User: The target is the HIT domain-containing protein from Mycolicibacterium madagascariense, possibly a single domain of it. What is its sequence?
Expert: Target sequence: MVVKTDLVAAFFPKEPATLGHTLVVPLKHIPDIWSVDDEYAAALMAVTREVAGAVRSAFEPEGLNIIQSNGEAATQTVDHLHVHVVPRWSGDDIGPIWPSGSSIDDASLDSALARLRATMAGAR

User: And the binder?
Expert: It is a nanobody, numbered sequentially along the chain. Starting sequence: DVQLQASGGGSVQAGGSLRLSCVASQNLDDFDIMGWYRQVPGSQRERVALIIDTFKRYAGSVEGRFTISRDNAKNSIYLQMNNLKPEDSAVYYCRARNDGIYWGQGTQVTVSS

Folding the sequences together gives this model.
Amino acid sequence: MVVKTDLVAAFFPKEPATLGHTLVVPLKHIPDIWSVDDEYAAALMAVTREVAGAVRSAFEPEGLNIIQSNGEAATQTVDHLHVHVVPRWSGDDIGPIWPSGSSIDDASLDSALARLRATMAGAR
Amino acid sequence: DVQLQASGGGSVQAGGSLRLSCVASQNLDDFDIMGWYRQVPGSQRERVALIIDTFKRYAGSVEGRFTISRDNAKNSIYLQMNNLKPEDSAVYYCRARNDGIYWGQGTQVTVSS
């Protein structure tokens, strides 16, 4: 156990991806980002930030990813929200996480922005 | 206080090898992170190699050519540099960390084509 609060726990995975890879999870069952309430969302992010600082200090990685996956297409394999704090080094076993380019044109981006703004206004 | 003494620099032709040594004034188990850095005039000092216990990582430009190691009996860390290239020419510094950060004096490596 790296740290435990009333709402959140942080610990090492059984098979870490890199040295210092740490999981941050809620202490009640919350399957994904769409199911988390404001209290747990805030608690998860606060502990994640604290763990990320500690991991950076403890291991001096070249970089660090915060990864939270929702759905099979994003590689979620456990039906419980996990925030991964993943220290990174050149040549590590994770490799690149972004595509080399984008095929989305400007008109599609403008339309997507308008659609998302409309959705955000209705949800607030 | 902690002192680190780096040595082993010199001039070598491209393709050659050098081994850098860094002797600490105390047991290496007193440090949590150790490594080698290099600096070319006018640039920032960059990390070349890192060691945490048995965990080792290298800058991409030296991967497969350089090896960091430690010998606790001699309070020493090493950087074995193989297949040296002119772009490896720099002043090399060893570094050790615990509650503080300590640097050795530089040792010049010059690789000629």
């Amino acid at each position: 156990m790296v740290v435990k609060t009333d709402l959140v726990a942080a610990f090492f995975p059984k098979e870490p991806a890199t040295l210092g890879h740490t999981l941050v999870v809620p202490l009640k069952h919350i399957p994904d980002i769409w199911s988390v309430d404001d209290e747990y969302a805030a608690a998860l992010m606060a502990v994640t930030r604290e763990v990320a600082g500690a991991v950076r200090s403890a291991f001096e990685p070249e970089g660090l990813n915060i990864i939270q996956s929702n759905g099979e297409a994003a590689t979620q394999t456990v039906d419980h929200l996990h925030v991964h704090v993943v220290p990174r080094w050149s040549g590590d076993d994770i490799g690149p996480i972004w595509p080399s380019g984008s095929s989305i044109d400007d008109a599609s981006l403008d339309s997507a922005l308008a659609r998302l703004r409309a959705t955000m206004a209705g949800a607030r | 206080d902690v002192q680190l003494q780096a040595s082993g620099g010199g001039s070598v032709q491209a393709g050659g090898s050098l081994r850098l040594s860094c002797v600490a004034s105390q047991n290496l188990d007193d440090f949590d992170i150790m490594g080698w850095y290099r600096q070319v005039p006018g640039s920032q000092r960059e990390r070349v190699a890192l060691i945490i216990d048995t965990f080792k990582r290298y800058a991409g430009s030296v991967e497969g050519r350089f090896t960091i190691s430690r010998d606790n009996a001699k309070n020493s860390i090493y950087l074995q540099m193989n297949n040296l290239k002119p772009e490896d020419s720099a002043v090399y510094y060893c570094r050790a960390r615990n509650d503080g950060i300590y640097w050795g004096q530089g040792t010049q490596v010059t690789v000629s084509s």

User: Where does it sit on the target?
Expert: On a patch formed by target residues L19, S57, A58, F59, E60, P61, E62, W89 and S90. This mixes greasy surface (L19, F59, W89) with acid (E60, E62). In the binder, I33 in CDR1 packs against F59 and E60. In CDR2, I52 covers L19 and F59, F55 covers L19 and W89, and R57 lies on W89. Framework R47 and CDR3 residues R95 and R97 all form salt bridges with E60; R47 and R97 also hydrogen-bond to the backbones of E60 and S57, respectively. The structures and the verdicts on binding are both computed, and no experiment stands behind them.

User: I would like to ask whether R57->H + R97->K is bad news for the binding of the binder.
Expert: No, it's good news: binding is predicted to improve, and this candidate becomes the current lead. In CDR2, H57 still packs on W89, and it adds contact with E62 and a hydrogen bond to the backbone of S90. In CDR3, K97 keeps the salt bridge to E60 and the hydrogen bond to the S57 backbone. A likely reason is that histidine offers both an aromatic ring and a polar group here, though the two mutations are not separated.

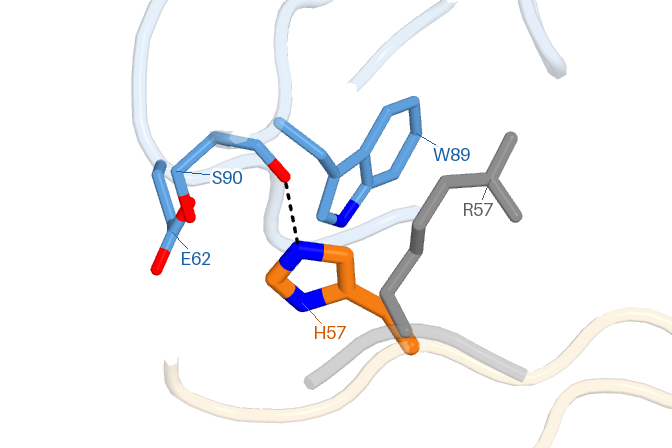
R57->H in close-up, with the old side chain gray, the new one orange, and target residues E62, W89 and S90 blue. Dashes in these pictures mark polar contacts in a single prediction; the text follows the consensus of the predictions, so the two can differ.

User: True or false: R95->I would boost the binder's affinity for the target.
Expert: False; predicted affinity goes down, by a wide margin, and the current lead stays. R95, in CDR3, forms a salt bridge with E60. With I95, the prediction no longer settles on a reliable placement of the binder. Isoleucine has no charge to pair with the acid, which probably explains the loss.

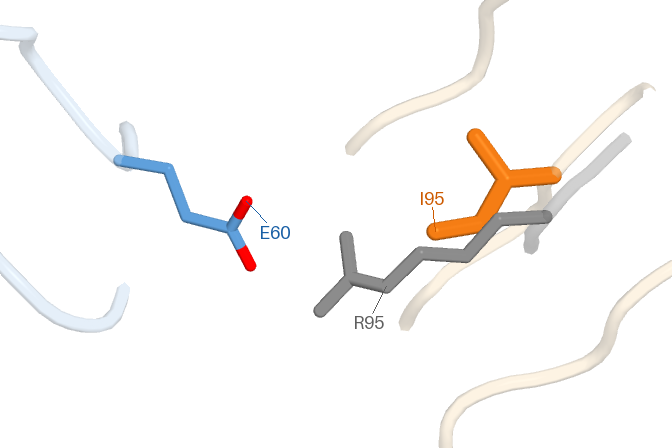
R95->I in close-up, with target residue E60.

User: Explain how I33->N + H57->N changes binding to the target.
Expert: It erodes predicted binding badly, so the lead is unchanged. I33 packs on F59 and E60; N33 instead hydrogen-bonds to E60 and the A58 backbone. N57 still touches W89 but loses E62 and the S90 hydrogen bond. Nearby, D32 and K97 gain packing on A58 and E60, while R47 and K97 lose their salt bridges to E60. Swapping a greasy side chain for a polar one beside F59 may hurt, but the pair can't be untangled.

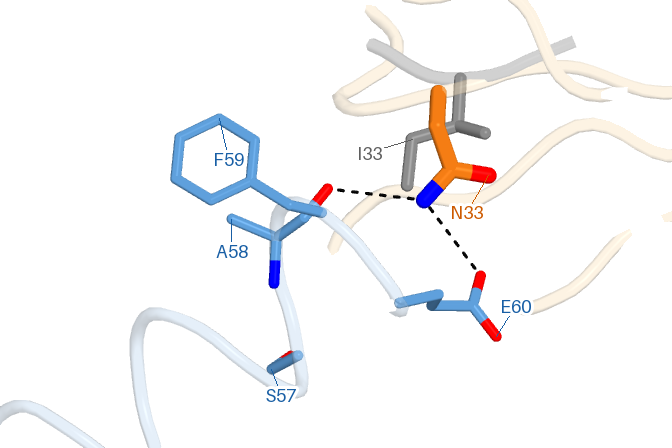
I33->N in close-up, with target residues S57, A58, F59 and E60.

User: Is K56->I, if you don't mind my asking, bad news for the binding of the binder?
Expert: No, neither good nor bad: predicted binding is about level, and the mutation is not carried forward. Position 56 is in CDR2 but has no steady contact with the target, whether lysine or isoleucine. That probably explains the flat result. H57 does pick up an extra hydrogen bond to S90, without any predicted gain.

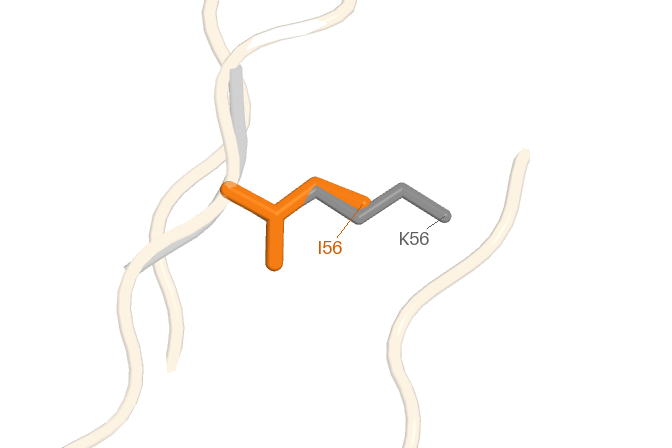
K56->I in close-up; no target residue is near enough to be drawn.

User: True or false: F55->W + K97->Y would boost the binder's affinity for the target.
Expert: False; predicted affinity goes down sharply, and the current lead holds. F55 packs on L19 and W89 from CDR2, while K97 bonds to E60 and the S57 backbone from CDR3. With both changed, no dependable placement is predicted. Tyrosine lacks lysine's positive charge, and tryptophan is bulkier than phenylalanine; either could contribute, and this candidate can't say which.

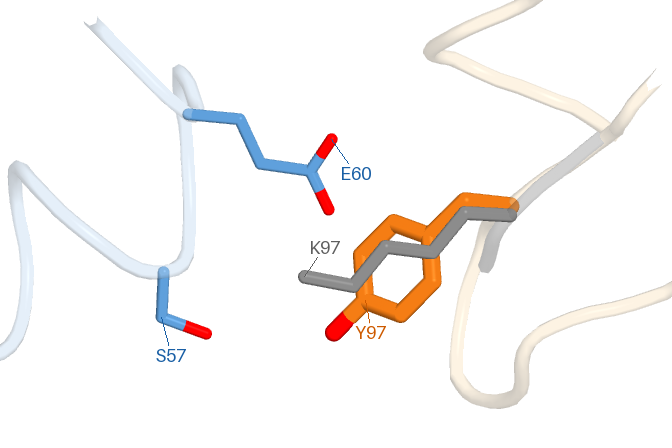
K97->Y in close-up, laid onto the earlier design's pose, with target residues S57 and E60.

User: Explain how I52->T + R95->I changes binding to the target.
Expert: It erodes predicted binding heavily, leaving the lead as it was. I52 covers L19 and F59, and R95 pairs with E60; the prediction loses its hold on both. R95->I alone already causes a large predicted drop, so that half could account for the result. Threonine is smaller and more polar than isoleucine, but its own effect stays hidden.

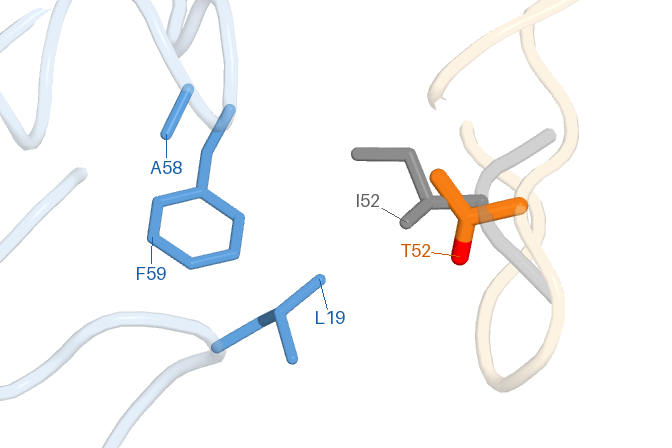
I52->T in close-up, laid onto the earlier design's pose, with target residues L19, A58 and F59.

User: Would I52->L + R95->K be bad news for the binding of the binder?
Expert: Yes, it's bad news, with a large predicted loss; neither mutation is kept. Both swaps look mild: leucine is still greasy, and lysine still carries a positive charge opposite E60. Yet the binder's predicted position becomes unreliable. The contacts don't explain why, or which swap matters more. Similar chemistry is evidently no guarantee here.

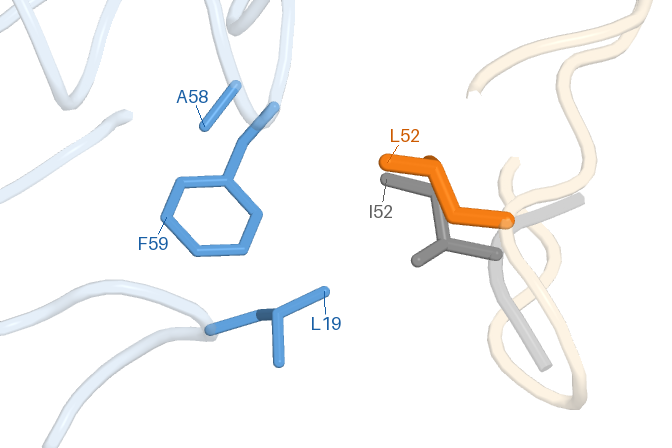
I52->L in close-up, with target residues L19, A58 and F59.

User: True or false: L50->V would boost the binder's affinity for the target.
Expert: False; predicted affinity stays about level, and L50 remains in the current lead. L50, in CDR2, only grazes F59 and E60, and V50 has no steady contact at all. Losing so little probably costs little. K97 also trades its salt bridge with E60 for packing against the same residue.

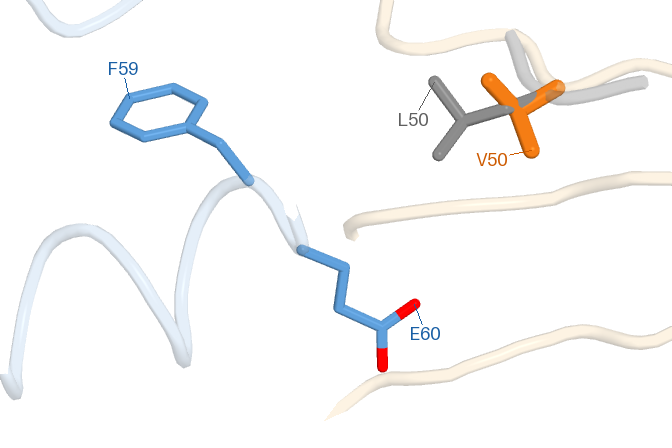
L50->V in close-up, with target residues F59 and E60.

User: Explain how G100->N changes binding to the target.
Expert: It leaves predicted binding about as it is, and G100 stays. This CDR3 position makes no steady contact with the target before or after, so the added polar side chain probably has nothing on the target to work with.

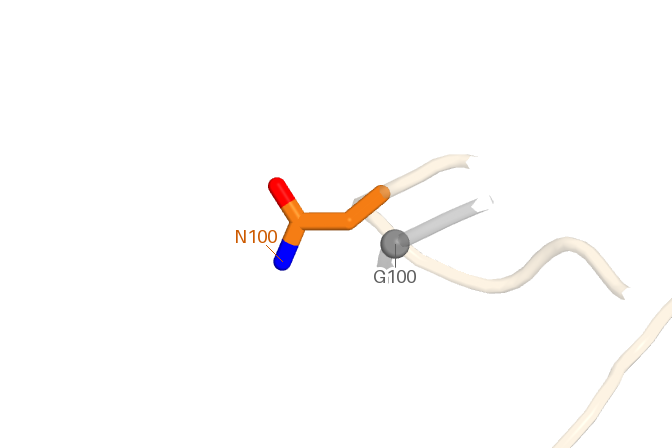
G100->N in close-up; no target residue lies near enough to be drawn.

User: Is L50->K + I52->L bad news for the binding of the binder?
Expert: Yes, it's bad news: predicted binding falls a long way, and the current lead survives. L50 brushes F59 and E60, while I52 packs on L19 and F59. The altered CDR2 no longer gives a trustworthy predicted pose. A charged lysine may suit the greasy part of this site poorly, but I52->L changes at the same time, so the blame can't be assigned.

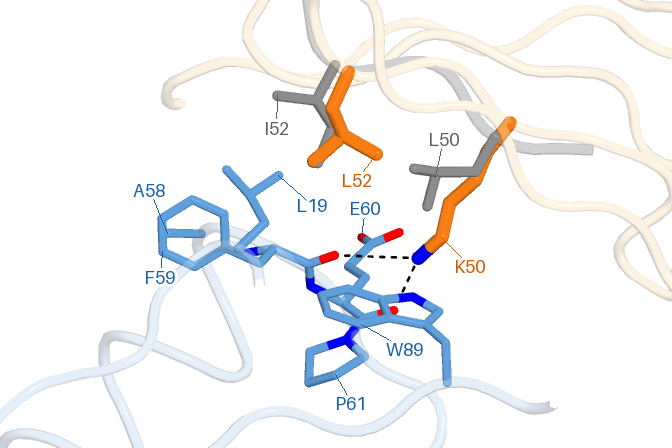
L50->K and I52->L in close-up, with target residues L19, A58, F59, E60, P61 and W89.

User: True or false: F55->L + R95->N would boost the binder's affinity for the target.
Expert: False; predicted affinity drops steeply, and the lead doesn't change. Leucine keeps F55's greasy character but not its aromatic ring, which packs on L19 and W89. Asparagine is polar but uncharged, so it can't replace R95's salt bridge to E60. That lost charge is a plausible cause, though F55->L may add to it. The predicted placement is no longer reliable.

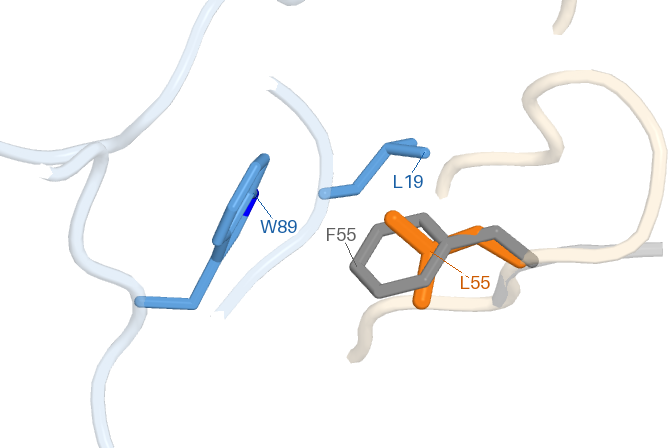
F55->L in close-up, laid onto the earlier design's pose, with target residues L19 and W89.

User: Explain how H57->S + R95->Y changes binding to the target.
Expert: It erodes predicted binding severely, and neither mutation is adopted. H57 packs on E62 and W89 and hydrogen-bonds to the S90 backbone; serine is small and has no ring to cover W89. Tyrosine at 95 has no positive charge for E60. Either loss could matter, and the pair leaves no firm predicted pose from which to judge.

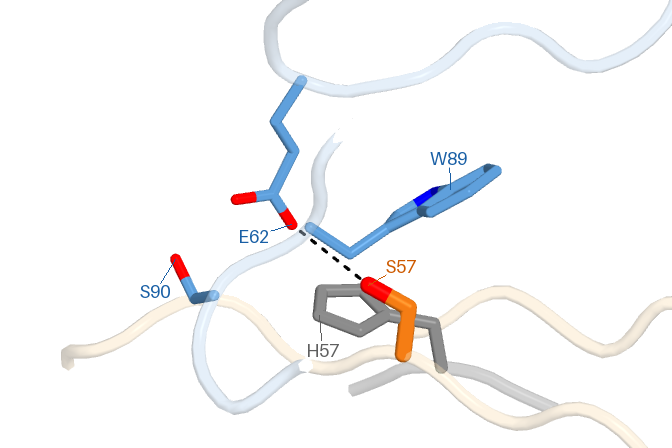
H57->S in close-up, with target residues E62, W89 and S90.

User: Is M34->L + Y58->H bad news for the binding of the binder?
Expert: No, it's good news: binding is predicted to improve, and this candidate is the new current lead. The direct contacts hardly show why. Position 34, in CDR1, has no steady target contact before or after, and position 58, in CDR2, merely grazes S90 both times. The visible change is next door, where H57 gains a second hydrogen bond to S90. That may help, but the same gain accompanied K56->I without benefit.

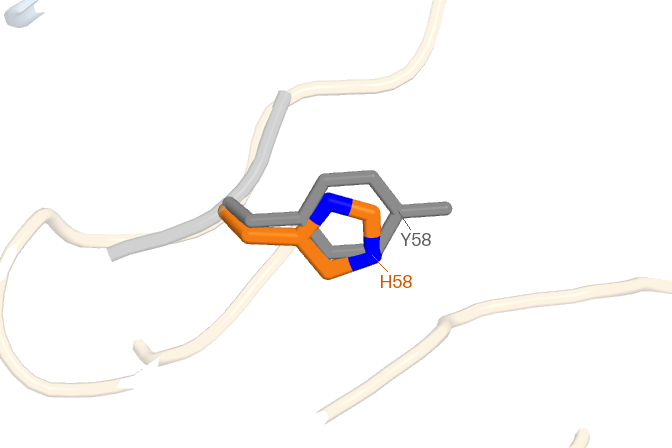
Y58->H in close-up; no target residue is near enough to be drawn.

User: True or false: L50->M would boost the binder's affinity for the target.
Expert: True, predicted affinity goes up, and M50 joins the current lead. L50 lightly touches F59, E60 and W89; M50 gives up that scattered contact for real packing on W89. Methionine is greasy and flexible, which probably suits the broad aromatic surface of W89. As a single mutation, it earns the predicted gain by itself.

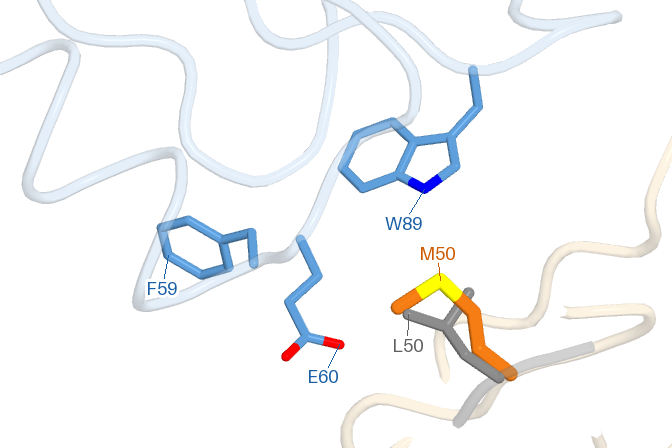
L50->M in close-up, with target residues F59, E60 and W89.

User: Explain how H57->Y + K97->Y changes binding to the target.
Expert: It erodes predicted binding by a large margin, so the lead keeps H57 and K97. H57 packs on E62 and W89 and makes two hydrogen bonds to S90; K97 hydrogen-bonds to the S57 backbone. With two tyrosines, the predicted pose is no longer dependable. Tyrosine is aromatic too, so a ring alone may not be enough at 57, but the loss of lysine at 97 could equally be responsible.

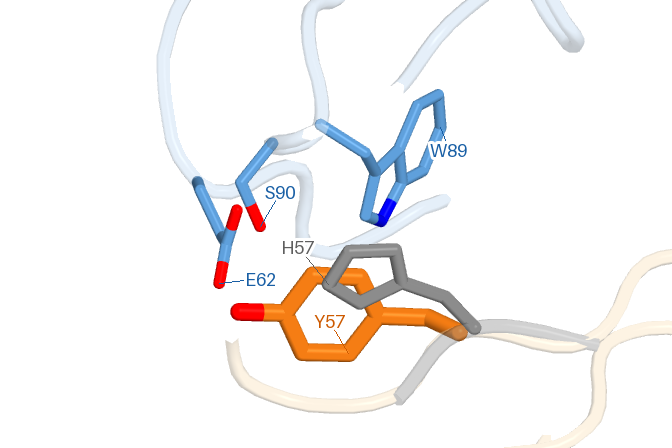
H57->Y in close-up, laid onto the earlier design's pose, with target residues E62, W89 and S90.

User: Is H57->Y + R95->H bad news for the binding of the binder?
Expert: Yes, it's bad news, again with a large predicted loss, and the current lead stands. R95 holds E60 through a salt bridge; histidine is smaller and usually carries little positive charge, so it is probably a weak substitute. H57->Y changes alongside it, and with no firm predicted pose the two effects can't be split.

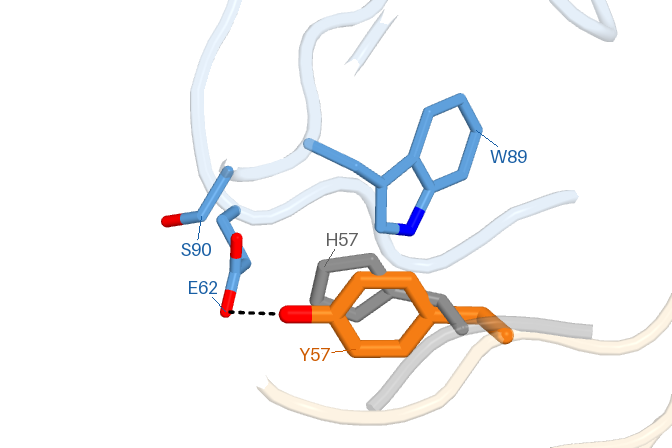
H57->Y in close-up, from the candidate that also carries R95->H, with target residues E62, W89 and S90.

User: True or false: A59->V would boost the binder's affinity for the target.
Expert: False; predicted affinity stays about level, and A59 is retained. This residue, at the end of CDR2, only skims E62 and S90, and valine does the same. The slightly larger greasy side chain finds no new partner, which fits the flat outcome.

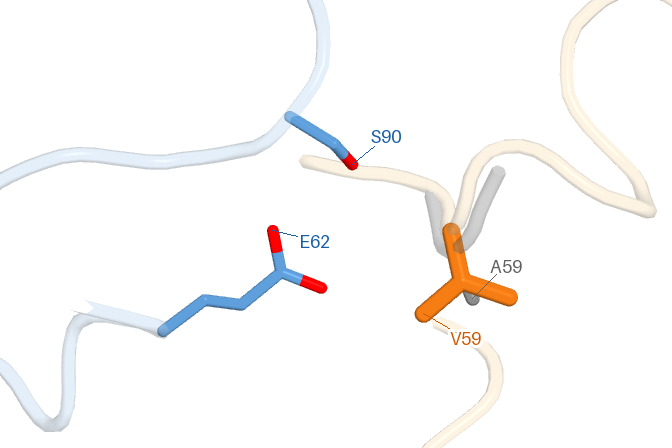
A59->V in close-up, with target residues E62 and S90.

User: Explain how I52->L + F55->R changes binding to the target.
Expert: It erodes predicted binding strongly, and the current lead is unchanged. L52 keeps L19 and F59 and even reaches W89, but R55 holds only L19, losing W89. H57 also loses both hydrogen bonds to S90. Replacing an aromatic ring with a charged chain beside W89 is a plausible cause, though I52->L is not tested apart from it.

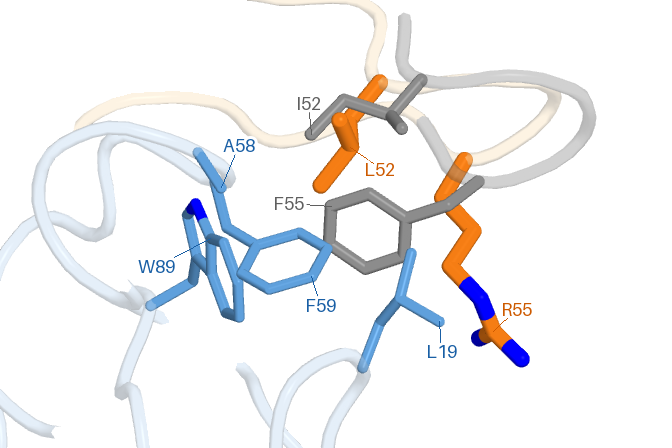
I52->L and F55->R in close-up, with target residues L19, A58, F59 and W89.

User: Which design comes out on top?
Expert: The lead carrying M50. It differs from the start by R57->H, R97->K, M34->L, Y58->H and L50->M, and is predicted to bind far better, with a confident interface. Whether it really binds is unknown. Its sequence: DVQLQASGGGSVQAGGSLRLSCVASQNLDDFDILGWYRQVPGSQRERVAMIIDTFKHHAGSVEGRFTISRDNAKNSIYLQMNNLKPEDSAVYYCRAKNDGIYWGQGTQVTVSS

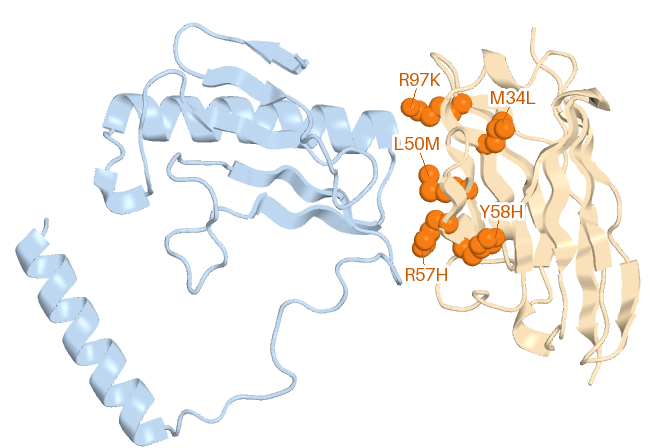
The whole complex, with the target pale blue, the binder pale orange, and the side chains that differ from the start shown as orange spheres.

User: So what does this target want from a binder?
Expert: The predictions favor a positive charge facing E60 and a snug, mostly greasy CDR2 over L19, F59 and W89.

The clearest demand is arginine at 95. Isoleucine there is predicted to be very costly on its own, and every candidate with lysine, asparagine, tyrosine or histidine also fares far worse, though each carries a second mutation. R47 supports the same acid and is never varied. At 97, lysine works well in the lead; tyrosine appears only in losing pairs, so avoiding it is sensible but unproven.

In CDR2, keep I52 and F55. Their replacements, even greasy ones, appear only in candidates predicted to be far worse, always with a partner mutation. At 50, methionine is favored for packing on W89; valine is merely neutral, and lysine is a risk. At 57, histidine combines contact with W89 and E62 with hydrogen bonding to S90; asparagine, serine and tyrosine all accompany large losses, never alone. I33 looks worth keeping greasy against F59, with the same caveat.

Positions 56, 59 and 100 tolerate the single swaps tried, so they offer little leverage on the target. M34->L + Y58->H helps as a pair, for reasons the contacts leave mostly open. The predictions favor protecting the E60 and W89 contacts first, then changing one residue at a time so that each effect can be read.